The site on this DUF2794 domain-containing protein from Pseudomonadota posed a mixed chemical problem. It combined a helical surface, where nonpolar side chains lay among polar and charged ones, with an exposed strand edge whose backbone offered hydrogen bonds. A binder had to cover the greasy parts without stranding the polar groups beside them.

Target sequence: MSESETPQSQQAGGVIAFPSPAKTPTVTFDRRELAELLNLYGRMVALGEWRDYAIDFLKDKAQFSVYRRSSEVPLYRFVKDPALAKRQGAYSVVAATGLVLKRGPDLSRVLRVVDKRLSVVS

Starting 92-residue minibinder: DEEEEEEEERKEKYKEFLILFLMFIKEYADENGIDFSIQLPGPEFLKIINADSEEEFQKEMKKFSKKVNKKFGLDDNDNLWDLFEEEFKKEQ

This is the structural model for those sequences.
Amino acid sequence: MSESETPQSQQAGGVIAFPSPAKTPTVTFDRRELAELLNLYGRMVALGEWRDYAIDFLKDKAQFSVYRRSSEVPLYRFVKDPALAKRQGAYSVVAATGLVLKRGPDLSRVLRVVDKRLSVVS
Amino acid sequence: DEEEEEEEERKEKYKEFLILFLMFIKEYADENGIDFSIQLPGPEFLKIINADSEEEFQKEMKKFSKKVNKKFGLDDNDNLWDLFEEEFKKEQ
């Protein structure tokens, strides 16, 4: 928690955050986002619905892909795209067809669209 | 009951270590100009978080780390899990 963030965030102690000269920083899932994704993944693997996952940190987005047996195409992709944060929201769930099932600013709420597909939807 | 609570705490601890390791790999990849793409099959994930002992957890994480090394084109002598553990100990 950054309750005292004002004066010490500047040049303190000579620490300078330099990007790597040869590489631009990538988009990442932070600790809480990874926890939410892995909690959902673990539950779905235990149910036998999902088998594998892949995590990609790219220049413009981070993505967590889940796979069902035999498929080369991800069953779902959970995407974080910061460029969309000021529009419909940074998080989205993309189906195997490429269709965006849900987009929003709150990862937990966006992930619920997958949970609702496993239950009776009215 | 205490047995279920201890098991849940152990699973949460191992899951947190896995998350921290993934973040460490990301930092390593950025610093070395490597594209980050990581796969962990579901059965292997379950072996990690359901490990019955620290020794089994370490064994499973080392196996995972070897797969990451291959994907990053790293030598078997450069075990990322060992590097992560050394960095984690420095923070204690």

All structures here were modelled, and every outcome is a prediction from those models rather than a measurement.

In the starting model, the binder's first helix lay against target Arg31, Leu34, Ala35, Leu38 and Asn39. A short binder strand ran along the target's strand edge, and the second helix met target Tyr41, Gly42 and Val45. Each candidate was built on the best design so far, the incumbent, and compared with it.

## Candidate 1: positions 30 and 37

Changing aspartate 30 to tyrosine and serine 37 to isoleucine left a weaker predicted binder. Asp30, in the first helix, had hydrogen-bonded to target Thr26, whereas Tyr30 lay against target Lys23 and Pro25 and bonded to the Lys23 backbone. On the strand, Ile37 touched target Asp56 but could not replace the serine's hydrogen bond to it.

The pose also shifted, and binder Phe36 lost contact with target Ile55. A nonpolar group beside a carboxylate was a plausible cost, but the two edits could not be judged separately. The starting design stayed.

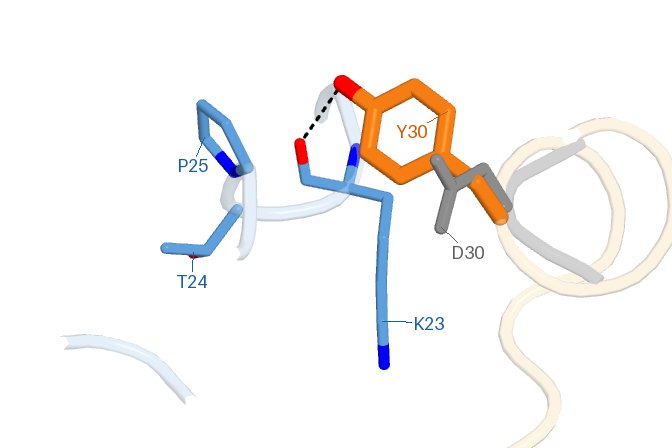
Aspartate 30 to tyrosine near target Lys23, Thr24 and Pro25, with the old binder laid onto the new pose, the old side chain gray, the new one orange and target residues blue. Throughout, dashed lines are the polar contacts of just the one model drawn; the text goes by what most predictions agree on, which may be fewer bonds.

## Candidate 2: positions 19 and 39

With isoleucine 19 to leucine and glutamine 39 to methionine, predicted affinity declined sharply. Ile19 had sat in the first helix against target Arg31, Leu34, Ala35 and Leu38, while Gln39 had rested on target Ala54. The variant could not be placed reliably on the target, so there were no new contacts to read. Leucine's different branching may have fitted the helical patch poorly, but the methionine could also have been responsible. Both edits were dropped.

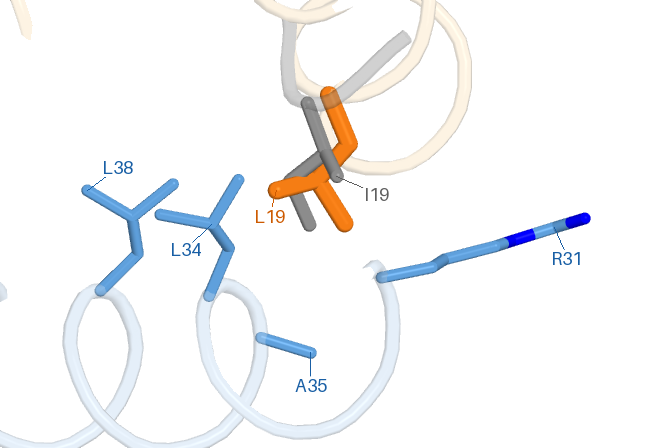
Isoleucine 19 to leucine, with target Arg31, Leu34, Ala35 and Leu38.

## Candidate 3: positions 37 and 43

The calculations indicated that serine 37 to histidine, together with proline 43 to glutamate, favored complex formation. His37 kept the hydrogen bond to target Asp56 and added packing against it, as a polar ring can. In the second helix, Pro43 had only grazed target Arg51, and Glu43 found no lasting partner.

The contacts pointed toward histidine, although replacing proline might have helped the helix, and neither edit was tested alone. Both were carried forward in the new incumbent.

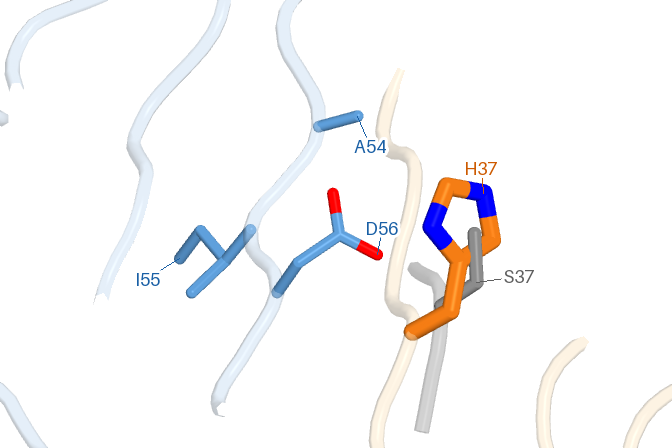
Serine 37 to histidine, with target Ala54, Ile55 and Asp56.

## Candidate 4: positions 23 and 38

Methionine 23 to lysine and isoleucine 38 to tyrosine yielded a much looser predicted binder. Met23 had packed against target Arg31, and the backbone of Ile38 had paired with target Ile55. No trustworthy pose emerged for the variant. Lysine would have brought positive charge near an arginine, and tyrosine could have crowded the strand pairing, but either explanation was only an inference. The incumbent was unchanged.

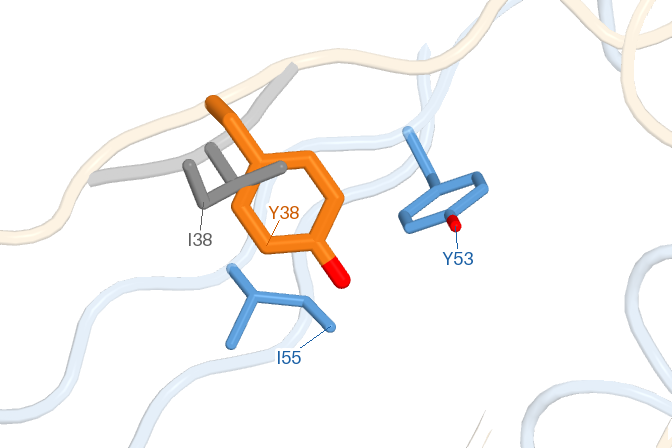
Isoleucine 38 to tyrosine, with target Tyr53 and Ile55.

## Candidate 5: position 39

When glutamine 39 was changed to serine, computed affinity held steady. The shorter side chain still touched target Ala54, suggesting that this strand contact did not need glutamine's length. The incumbent kept Gln39.

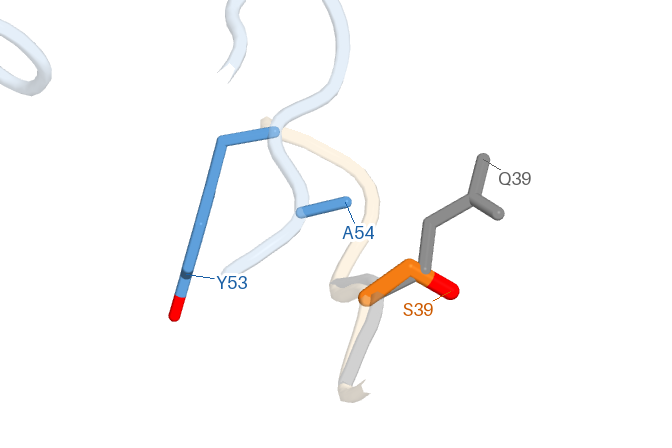
Glutamine 39 to serine near target Tyr53 and Ala54, with the old binder laid onto the new pose.

## Candidate 6: position 31

The glutamate 31 to arginine variant came out as likely on par with the incumbent. Neither side chain at this first-helix position kept up a contact with the target, which probably explained why a full charge reversal mattered so little. It was not retained.

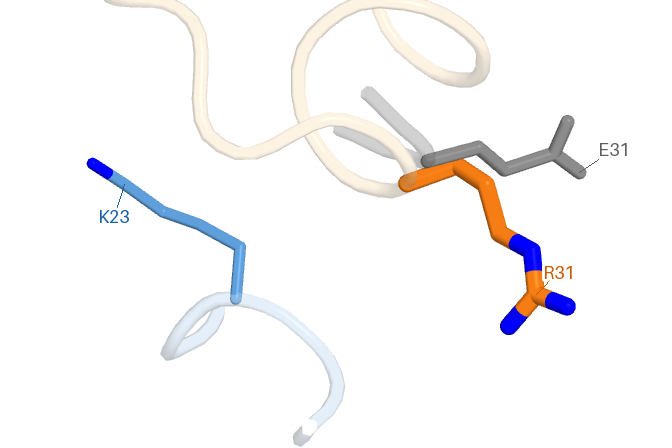
Glutamate 31 to arginine in the binder, with target Lys23.

## Candidate 7: positions 37 and 42

Histidine 37 to arginine plus glycine 42 to alanine left an equally good binder by prediction. Where histidine had hydrogen-bonded to target Asp56, arginine formed a salt bridge, packing against both Asp56 and Ala54. Ala42, in the second helix, preserved glycine's backbone bonds to target Tyr41 and Arg51 while adding contact with Val45 and Arg51.

Elsewhere, binder Met23 reached target Leu34 and binder Ile38 reached target Phe57. However, binder Phe36 lost its packing on target Ile55 and Phe57, along with its backbone bond to Phe57. Gains and losses may have cancelled, and neither edit was kept.

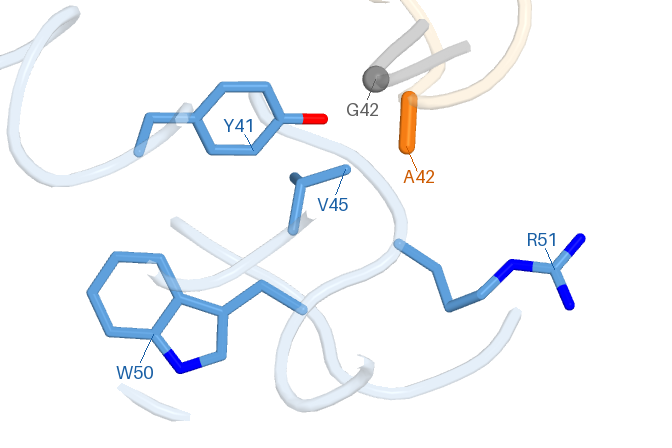
Glycine 42 to alanine, with target Tyr41, Val45, Trp50 and Arg51.

## Candidate 8: position 23

For methionine 23 to leucine, predicted affinity improved. Leucine kept the contact with target Arg31 and also packed against Leu34. A branched, less flexible hydrocarbon probably suited the surface formed by that leucine and the arginine's aliphatic stem. Because this edit came alone, the gain could be assigned to it, and Leu23 joined the incumbent.

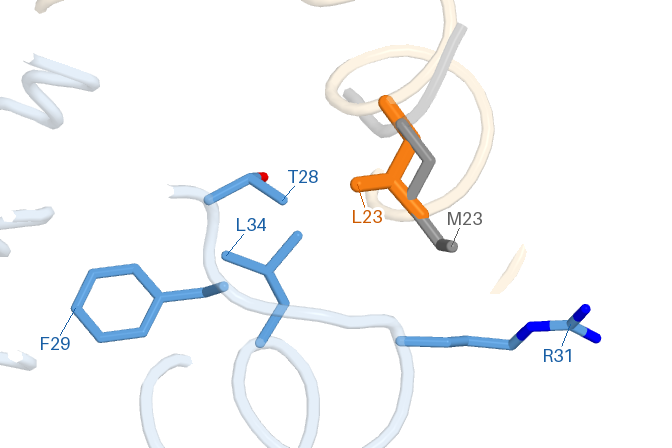
Methionine 23 to leucine, with target Thr28, Phe29, Arg31 and Leu34.

## Candidate 9: position 42

The calculations indicated that glycine 42 to proline disfavored complex formation. In the incumbent, the glycine backbone hydrogen-bonded to target Tyr41, Arg51 and Asp52. Proline packed against target Val45 and Arg51 but made none of those bonds. Binder Phe45 also lost target Gly42, and binder Leu46 lost target Val45.

Proline has no backbone NH to donate, and its ring restricts the chain. Alanine had preserved backbone bonding here, so those features seemed likelier causes than simply having a side chain. Gly42 stayed.

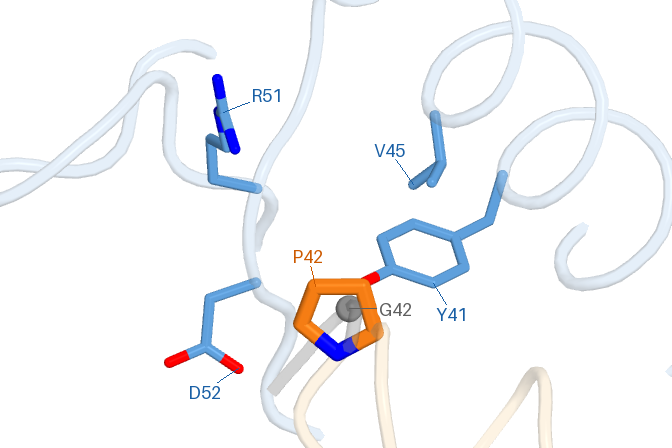
Glycine 42 to proline in the binder, with target Tyr41, Val45, Arg51 and Asp52.

## Candidate 10: positions 38 and 43

Isoleucine 38 to valine and glutamate 43 to leucine yielded a binder predicted to match the incumbent. Valine, also beta-branched and well suited to strands, maintained the backbone bond to target Ile55. Leu43, like the glutamate, made no persistent target contact. With the strand pairing intact, little changed at the interface, and the pair was set aside.

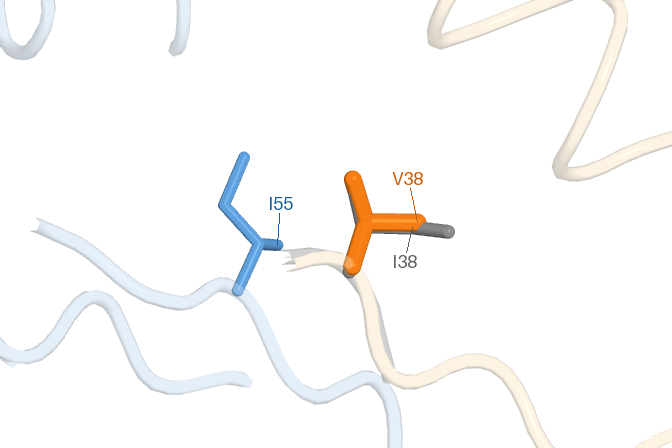
Isoleucine 38 to valine, with target Ile55.

## Candidate 11: position 16

With glutamate 16 changed to lysine, modelled affinity held steady. Glu16, in the first helix, had formed a salt bridge with target Arg31, while Lys16 made no stable contact. Salt bridges exposed to water often contribute little net energy, which may have been true here. The incumbent retained Glu16.

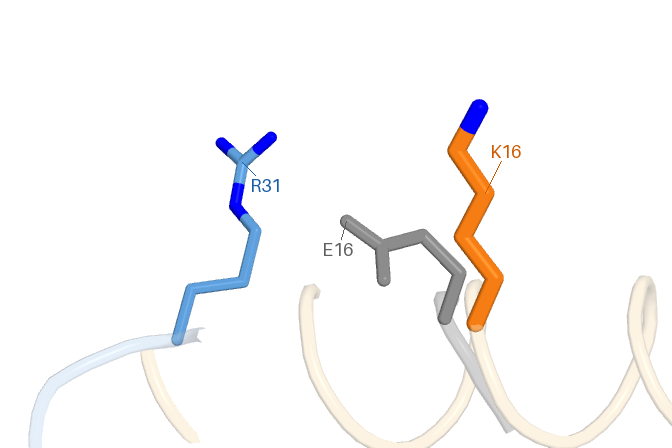
Glutamate 16 to lysine, with target Arg31.

## Candidate 12: positions 28 and 41

Tyrosine 28 to glutamate with proline 41 to aspartate was predicted to bind about as well as the incumbent. Position 28, in the first helix, engaged the target in neither form. Pro41, on the strand, had only brushed target Tyr41, Arg51 and Asp52, and Asp41 put a negative charge close to Asp52. The contacts did not explain why that apparent repulsion went unpenalized. Neither edit was adopted.

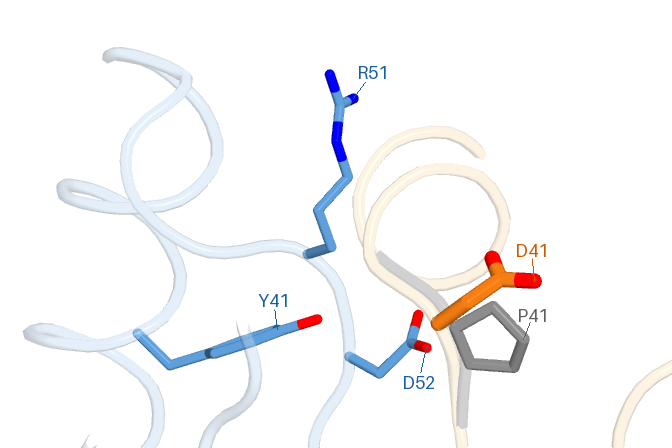
Proline 41 to aspartate, with target Tyr41, Arg51 and Asp52.

## Candidate 13: position 40

Leucine 40 to glutamine left a much stronger predicted binder. Leu40 had paired with the backbone of target Tyr53 and packed against that residue. Glutamine did both and added a further hydrogen bond to Tyr53. Nearby, binder Gln39 gained a hydrogen bond to target Asp52, and binder Phe45 came to rest against Tyr53.

Tyrosine offers both a packing surface and polar groups, and glutamine's methylenes and amide could address both. The neighboring gains suggested that the whole junction of strand and helix had seated better. Gln40 entered the incumbent.

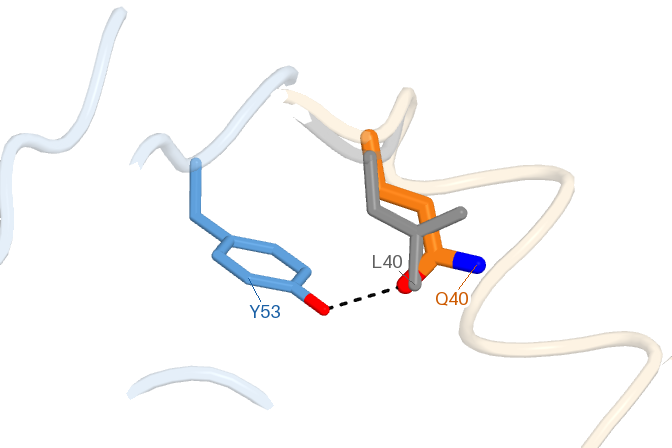
Leucine 40 to glutamine, with target Tyr53.

## Candidate 14: position 36

For phenylalanine 36 to glutamate, computed affinity was essentially unchanged. Phe36, in the loop before the strand, had packed against target Ile55 and Phe57 and bonded to the Phe57 backbone. Glutamate retained only the packing on Phe57. Meanwhile, binder Lys26 and Asp30 gained hydrogen bonds to target Thr26, perhaps compensating for the loss. Phe36 was kept.

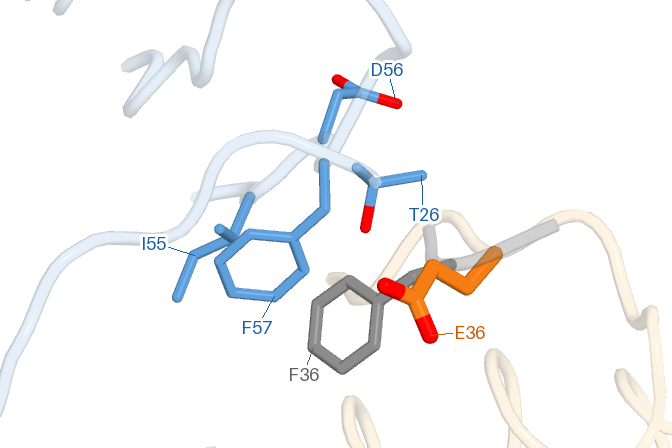
Phenylalanine 36 to glutamate, with target Thr26, Ile55, Asp56 and Phe57.

## Candidate 15: position 15

The calculations indicated that lysine 15 to serine was neutral toward complex formation. Lys15, in the first helix, had hydrogen-bonded to target Asn39, which the short serine scarcely reached. That bond therefore seemed to contribute little, and the incumbent stood.

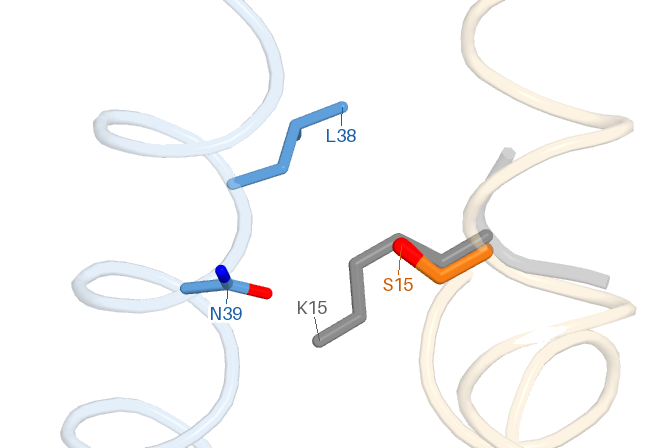
Lysine 15 to serine, with target Leu38 and Asn39.

## Candidate 16: position 15

Lysine 15 to isoleucine yielded a predicted binder equivalent to the incumbent. Isoleucine gave up the hydrogen bond to target Asn39 and only skimmed Leu38 and Asn39. Charged, small polar and hydrophobic side chains had all fared alike here, suggesting a tolerant rim position. Lys15 remained.

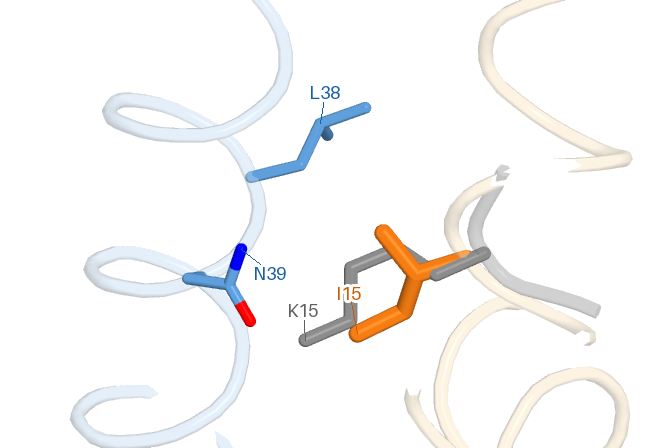
Lysine 15 to isoleucine, with target Leu38 and Asn39.

## What this target wants

The best design was candidate 13, carrying methionine 23 to leucine, serine 37 to histidine, leucine 40 to glutamine and proline 43 to glutamate. It had a confidently modelled interface and was predicted to bind far better than the starting design.

Final sequence: DEEEEEEEERKEKYKEFLILFLLFIKEYADENGIDFHIQQPGEEFLKIINADSEEEFQKEMKKFSKKVNKKFGLDDNDNLWDLFEEEFKKEQ

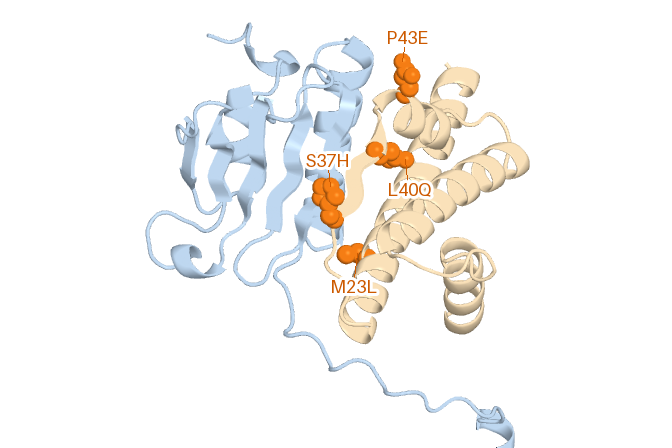
The whole final complex, with the target pale blue, the binder pale orange and the side chains that differ from the start as orange spheres.

The predictions favored hydrophobic packing on the target's helix, with binder Ile19 covering the patch from Arg31 to Leu38 and binder Leu23 meeting Arg31 and Leu34. Along the strand edge, they favored intact backbone pairing and side chains that could both pack and hydrogen-bond. Gln40 against target Tyr53 was the clearest case, and His37 against target Asp56 fitted the same idea, though it was never isolated. Position 38 accommodated beta-branched isoleucine or valine. Position 42 appeared to need a backbone NH, with binder Phe45 and Leu46 packing on the target nearby.

The models were tolerant of the individual edits at binder positions 15, 16, 31 and 36, and of serine at 39. They argued against proline at 42. They also disfavored Tyr30 with Ile37 and, much more strongly, Leu19 with Met39 and Lys23 with Tyr38, although the responsible member of each pair remained unknown.